# Reading a Nanobody Interface on a Folate Enzyme

The surface in question is mostly helical, with loops at its edge. It mixes greasy and aromatic patches with many acidic side chains and a few basic ones. It belongs to 5-formyltetrahydrofolate cyclo-ligase from Rhodohalobacter, an enzyme of folate metabolism, and the sequence shown may be one domain of it. The binder is a nanobody.

Target sequence: MSSTELKSQKKAVRKHFLQVRSNISDQDKNKANQRIFESVIELEQFKSAETIHIYASMEERNEVDTFHLIEYSLEAGKKVLVPVMQKDAKLIHCEIGSINSFEKNSWGVPEPIDQTPAESCNPDVIFVPMVAGDLEKNRIGYGKGYYDRFLKSVSGTKIGLLFEKQLSTKKLPTGPFDVALDLLITENQTIV

Starting nanobody: QVQLQESGGGLVQAGGSLRLSCAAAGRTDSIILMGWFRQAPGKEREFVGTMYWKTGRPYYADSVKGRFIISRDNAKNTVYLQMNSLKPEDTAVYYCAAYVVLGSRRRGARYWGQGTQVTVSS

Structure prediction before any mutation:
């Protein structure tokens, strides 16, 4: 499969699952978010994690809510690292100390108020945003390559959070530079 | 270990009110969340609401928002559930839950009470 053909297939899958996610009702999302939260906090890899890496979810994109997990992690005494997107598909990773440490930028994206990069980034658990996942724990993200680059540089447990409807019954198109995750968690199941 | 004791359940007419209490004992200094779940006959246990112990910040299921209020008394290590405008659908065994962190690595754990029956008649 050519690089152009793979990119086209990913784009088609991404478009489809973005539409599927946008059609999930607020009531269903709220229930799913609570069930995902409860599944994560009972997961052994999370219970024992001292440092977590977690994205700040965008409600406007109908992402799985991560703010409850962030708040829980801080109250449980875990070190919390949050990524901030930079130019050239680079992430910096900022430690936060409070759920009040976020501010929306001009595009509505929640970002840490203090963007001083952490001295090191060796998380025990990494929560990965995605548009779609499959039963082999492949993912389709937003197409910018931020996480594929980052995930190669860390050894912690890589966990995808998605709503059940974002789980593809078919194998997702993947290339040689894509990184499969260790776990996927939906409101209904954990895929190991 | 944390031990939880619920009280305040009973029979009430639709539209009425009831207040549940849950007292925590044991290693209560390790609690980060307390709250309520419920289980109706033949259904899975479902989330009702929780409250962060230090901040008092509550979270509620959509089905109870505006009708149920979680509050706390830190001195008594007690969480309350004020249930207003009760409906027959609220009939369930109500369970108290506490989420704690234990040990030097602050490993999370969840403890349950024994439950208290709430019955809402039409």

Numbering is sequential along each chain, not an antibody scheme. All structures and binding effects here are computed, not measured: treat them as reasonable guesses from a model.

In the starting model, CDR1 and CDR2 lie along the target helix carrying H68, E71, Y72 and E75. CDR3 reaches I41, Y72 and A76, and passes near K47. Framework residues touch Q34, R35 and E38. Each candidate below alters the template, meaning the best design so far.

## CDR3 beside K47 and I41

What happens if R106, a CDR3 arginine, becomes leucine, R106L?

Computed binding goes down sharply, so the starting design remains the template. R106 makes only slight contact with the target's K47, A76 and G77, and with L106 the model settles on no reliable pose. Leucine removes a positive charge, but contacts this light don't explain so large a loss.

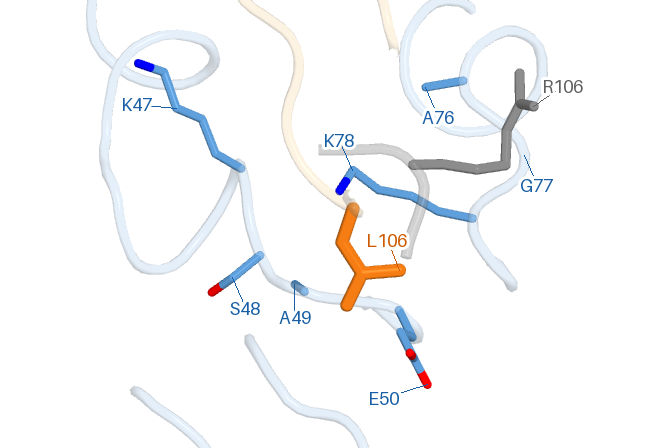
R106L laid onto the earlier design's pose, near target residues K47, A76 and G77; old side chain gray, new one orange, target residues blue. Throughout, dashed lines are the polar contacts of just the one model drawn; the text follows the consensus of the predictions, so the two can differ.

What if Y99, also in CDR3, becomes threonine, Y99T?

The change is predicted to be strongly deleterious, and the template stays. Y99 rests against the target's I41 and Y72; T99 leaves no trustworthy pose. A likely reason is that threonine is small and has no aromatic ring to fill the same space.

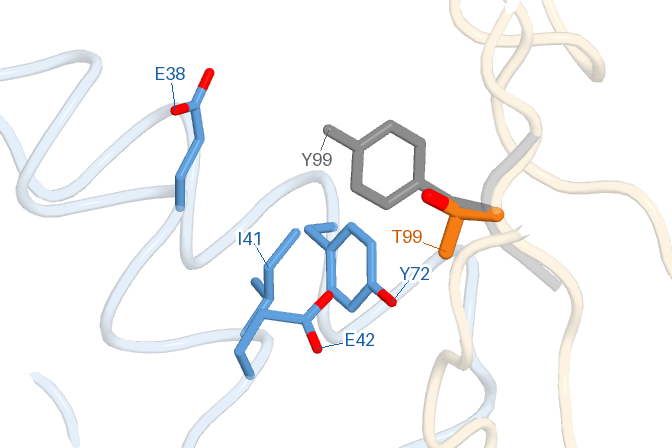
Y99T laid onto the earlier design's pose, with target residues E38, I41, E42 and Y72.

## CDR1 and CDR2 over Y72

L33 sits in CDR1. Does a larger, aromatic side chain suit it, as in L33W?

This candidate underperforms the template by a wide margin in silico and is set aside. L33 packs against the target's Y72, whereas W33 comes with no dependable pose. Tryptophan is much bulkier than leucine, so crowding is a plausible cause, though without a pose it can't be checked.

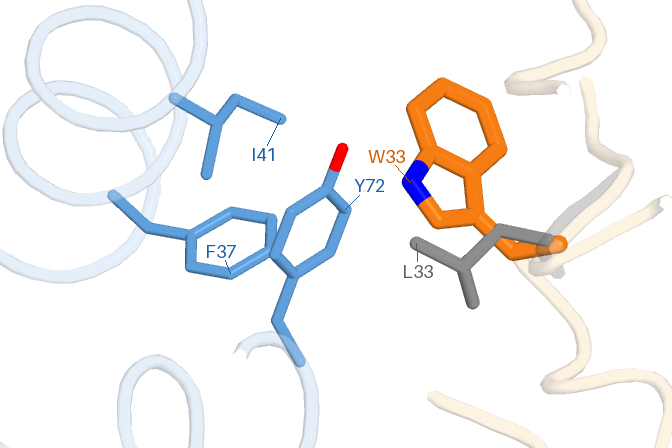
L33W laid onto the earlier design's pose, with target residues F37, I41 and Y72.

Now two changes at once: Y52N in CDR2 and G108Q in CDR3. How does the pair fare?

The pair is predicted to weaken binding greatly, and the template is kept. Y52 packs against H68, E71, Y72 and E75 of the target and hydrogen-bonds to H68 and to the backbone of Y72. G108 just grazes K47. The paired candidate yields no reliable pose. Losing the aromatic ring at 52 may matter, but this candidate can't separate the two changes.

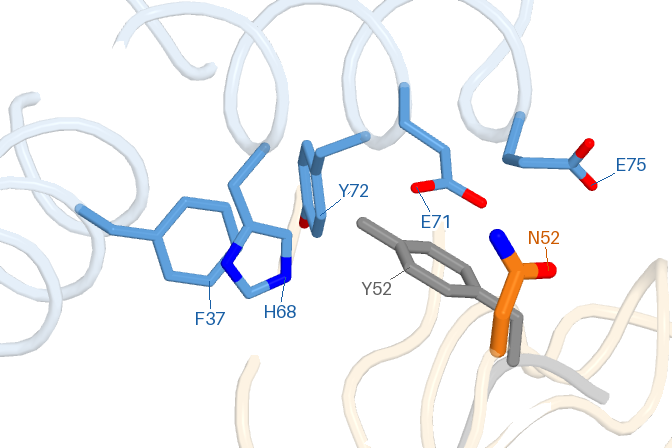
The Y52N change laid onto the earlier design's pose, with target residues F37, H68, E71, Y72 and E75.

Back at position 33, what does the subtle swap L33I do?

The predicted effect is strongly negative, so the template doesn't move. L33 again loses its modelled packing on the target's Y72, with no credible pose in its place. Isoleucine matches leucine in size and greasiness and differs only in where it branches. Shape may therefore count here, but the contacts don't account for the scale of the loss.

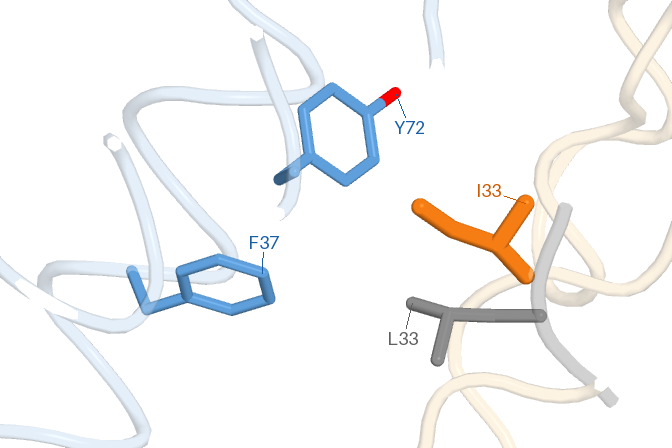
L33I, with target residues F37 and Y72.

## CDR3 at K47 and K78

G108 has no side chain to offer. What does G108Q do when it is the only change?

It is predicted to strengthen binding, and the G108Q design becomes the template. Where glycine only brushed K47, Q108 hydrogen-bonds to the backbone of K47 and to K78, and packs on K47 and Y72 of the target. A polar side chain that can reach these partners is a reasonable explanation. Nearby, the binder's R107 is no longer close to the like-charged K47, and L33 gains packing on the target's F37. Because G108Q helps alone, the earlier pair's poor result most likely traces to Y52N.

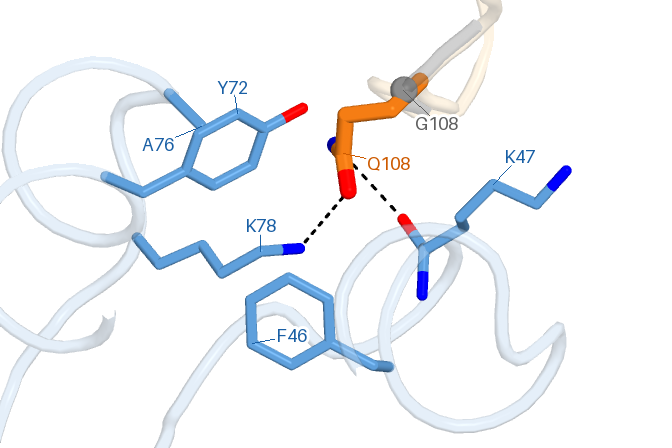
G108Q, with target residues F46, K47, Y72, A76 and K78.

## CDR2 along H68, E71, Y72 and E75

Y52 carries a hydroxyl group on its ring. What if only that group goes, as in Y52F?

The change is predicted to be neutral, so the template stays as it is. Y52 had hydrogen bonds to H68 and to the backbones of H68 and Y72; F52 has none of them, yet it still packs on H68, E71, Y72 and E75. L33 also lets go of the target's F37. The retained ring contacts probably offset what is lost.

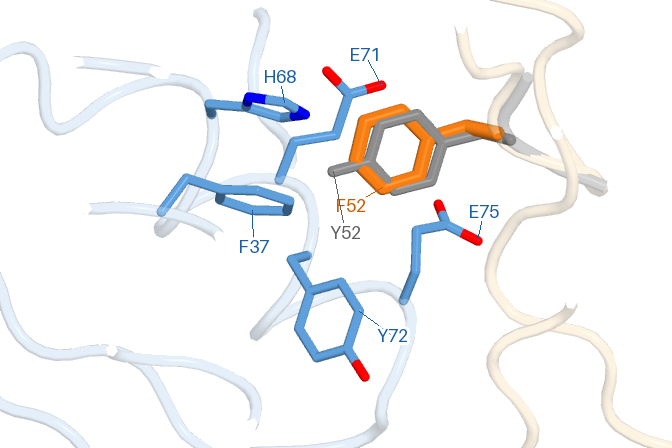
Y52F, with target residues F37, H68, E71, Y72 and E75.

What if Y52F is joined by a second CDR2 change, K54R?

The pair outperforms the template in silico, and both changes are carried forward. F52 keeps the ring packing just described, again without the hydrogen bonds. K54 had only a passing contact with the target's E75; R54 packs on it and forms a salt bridge. The binder's R57 also gains packing on E71, while L33 loses F37. Since Y52F alone is neutral, the gain probably comes with K54R, whose positive charge suits acidic E75, but K54R is not tested by itself.

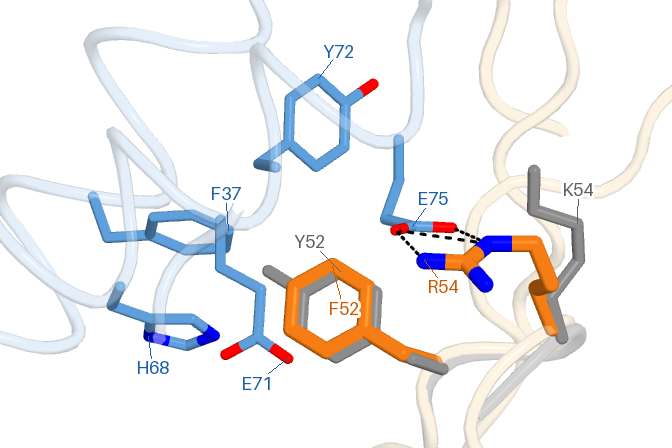
Y52F and K54R together, with target residues F37, H68, E71, Y72 and E75.

With F52 now in the template, can a greasy side chain without a ring replace it, as in F52I?

Computed binding drops heavily, and the template holds. F52 packs on H68, E71, Y72 and E75 of the target; I52 keeps only E71 and E75. Small gains elsewhere, L33 packing on F37 and Q108 hydrogen-bonding to Y72, don't make up for it, and Q108 loses A76. Isoleucine is greasy but lacks the broad, flat ring, which probably explains the lost contacts.

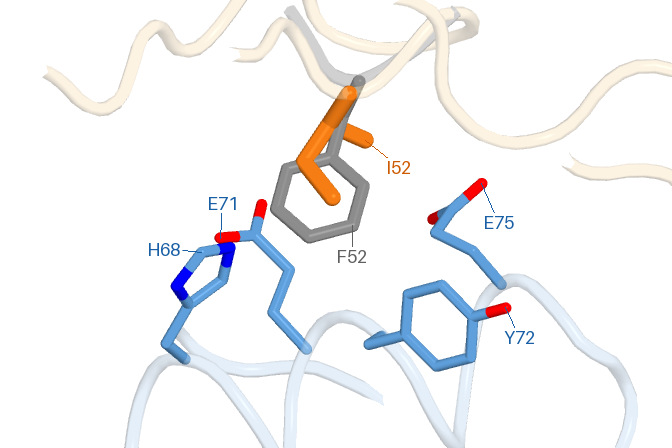
F52I, with target residues H68, E71, Y72 and E75.

## The CDR3 tyrosine again

How does the template respond when Y99 is stripped to glycine, Y99G?

Binding is predicted to weaken severely, and Y99 is retained. The tyrosine packs on the target's I41 and Y72, while G99 has no steady contact with the target, and the whole binder takes up a different pose. With no side chain, glycine cannot supply the packing that tyrosine did, which may be why the original arrangement is not kept.

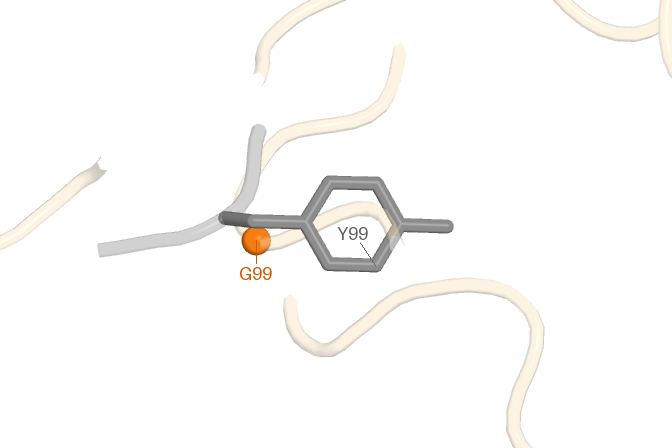
Y99G, with the old binder laid onto the new pose; no target residue is close enough to be drawn.

## CDR2 around E71

Y59 lies in CDR2. Can a smaller polar residue do its work, as in Y59N?

Not according to the model: the change is predicted to be deleterious, and the template survives. Y59 packs on the target's H68 and hydrogen-bonds to E71. N59 only skims Q34 and H68, and L33's added packing on F37 does not compensate. Asparagine's smaller size and missing ring fit this loss of contact.

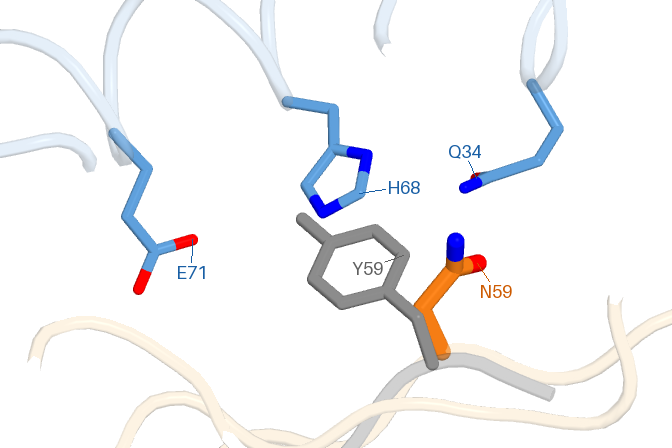
Y59N, with target residues Q34, H68 and E71.

R57, a CDR2 neighbor, also meets E71. What does the uncharged R57T do?

This candidate underperforms in silico, so R57 stays. The arginine packs on E71 and forms a salt bridge with it; T57 still packs and hydrogen-bonds there, but the salt bridge is gone. New hydrogen bonds from T55 to E71 and from R106 to the backbone of A76 don't rescue the design, and Y59 loses its own bond to E71. Loss of the positive charge is the simplest inference.

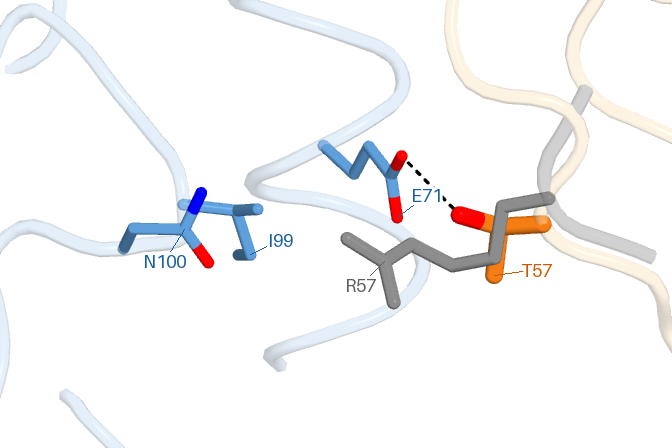
R57T, with target residues E71, I99 and N100.

What if position 59 carries an acid, Y59E?

The predicted effect is negative, and the template is unchanged. E59 still packs on the target's H68, but the hydrogen bond from Y59 to E71 disappears. Placing one negative charge near another is probably unfavorable here.

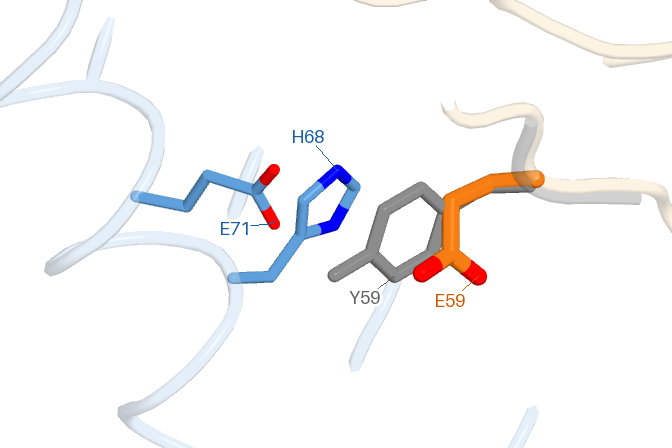
Y59E, with target residues H68 and E71.

And R57N, another uncharged polar choice at position 57?

Computed binding falls by a large amount, and R57 remains in the template. N57 packs on and hydrogen-bonds to E71, and T55 adds a hydrogen bond, but the arginine's salt bridge is missing. That loss fits the direction of the result. It doesn't explain why asparagine fares so much worse than the template when threonine, with similar contacts, shows a less severe drop.

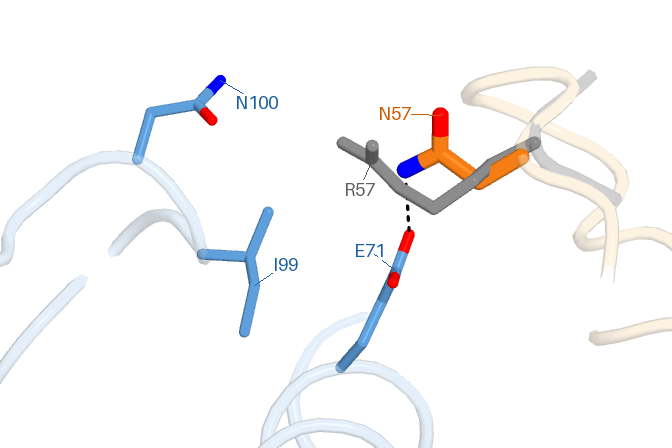
R57N, with target residues E71, I99 and N100.

## The CDR2 ring

Histidine has a ring too, but a smaller and more polar one. Does F52H work?

It is predicted to weaken binding profoundly, and the template stands. F52's packing on H68, E71, Y72 and E75 gives way to a candidate with no dependable pose. Histidine's smaller ring may fill the space poorly, though the model offers no contacts to confirm it.

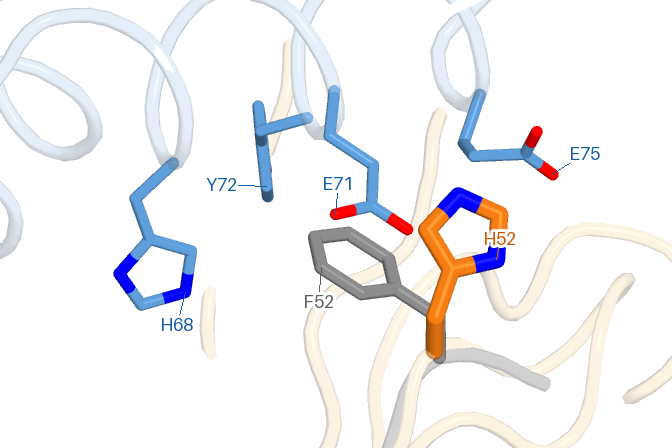
F52H laid onto the earlier design's pose, with target residues H68, E71, Y72 and E75.

## What this surface asks for

The overall best design carries Y52F, K54R and G108Q, and is predicted to bind far more strongly than the start.

Final nanobody: QVQLQESGGGLVQAGGSLRLSCAAAGRTDSIILMGWFRQAPGKEREFVGTMFWRTGRPYYADSVKGRFIISRDNAKNTVYLQMNSLKPEDTAVYYCAAYVVLGSRRRQARYWGQGTQVTVSS

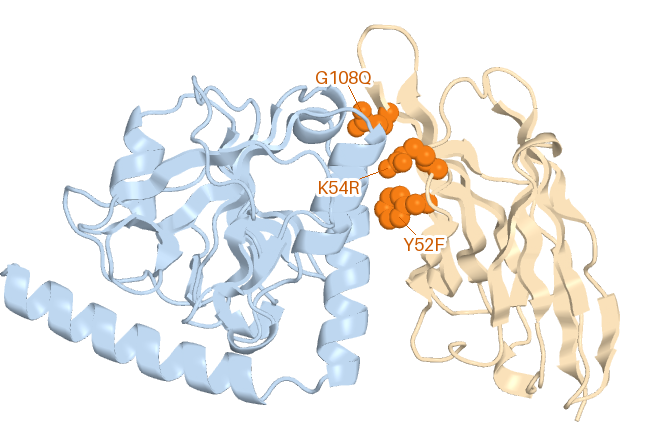
The whole final complex, target pale blue and binder pale orange, with the side chains that differ from the start as orange spheres.

The predictions favor a large aromatic ring at position 52, lying over H68, E71, Y72 and E75. Tyrosine and phenylalanine score alike there, whereas isoleucine and histidine fail, as does asparagine in its pair. Tyrosine is favored at 99, against I41 and Y72, and at 59, beside H68 and E71. Small replacements lose out at both, and an acid at 59 is best avoided.

Acidic E71 and E75 call for positive charge. Arginine at 57 is favored over threonine and asparagine, even though both still touch E71. Arginine at 54 probably helps through E75, with the caveat that it was tried only alongside Y52F. At 108, glutamine is favored for reaching K47 and K78, though it did not save the pair containing Y52N.

Leucine is favored at 33, where both a bulkier and a same-sized replacement fail, and arginine at 106, for reasons the contacts leave open. Other modelled contacts, such as I32 on Y72, D62 with N30 and R110 with E42, look worth keeping but were never varied. Whether any of these designs truly binds remains unknown.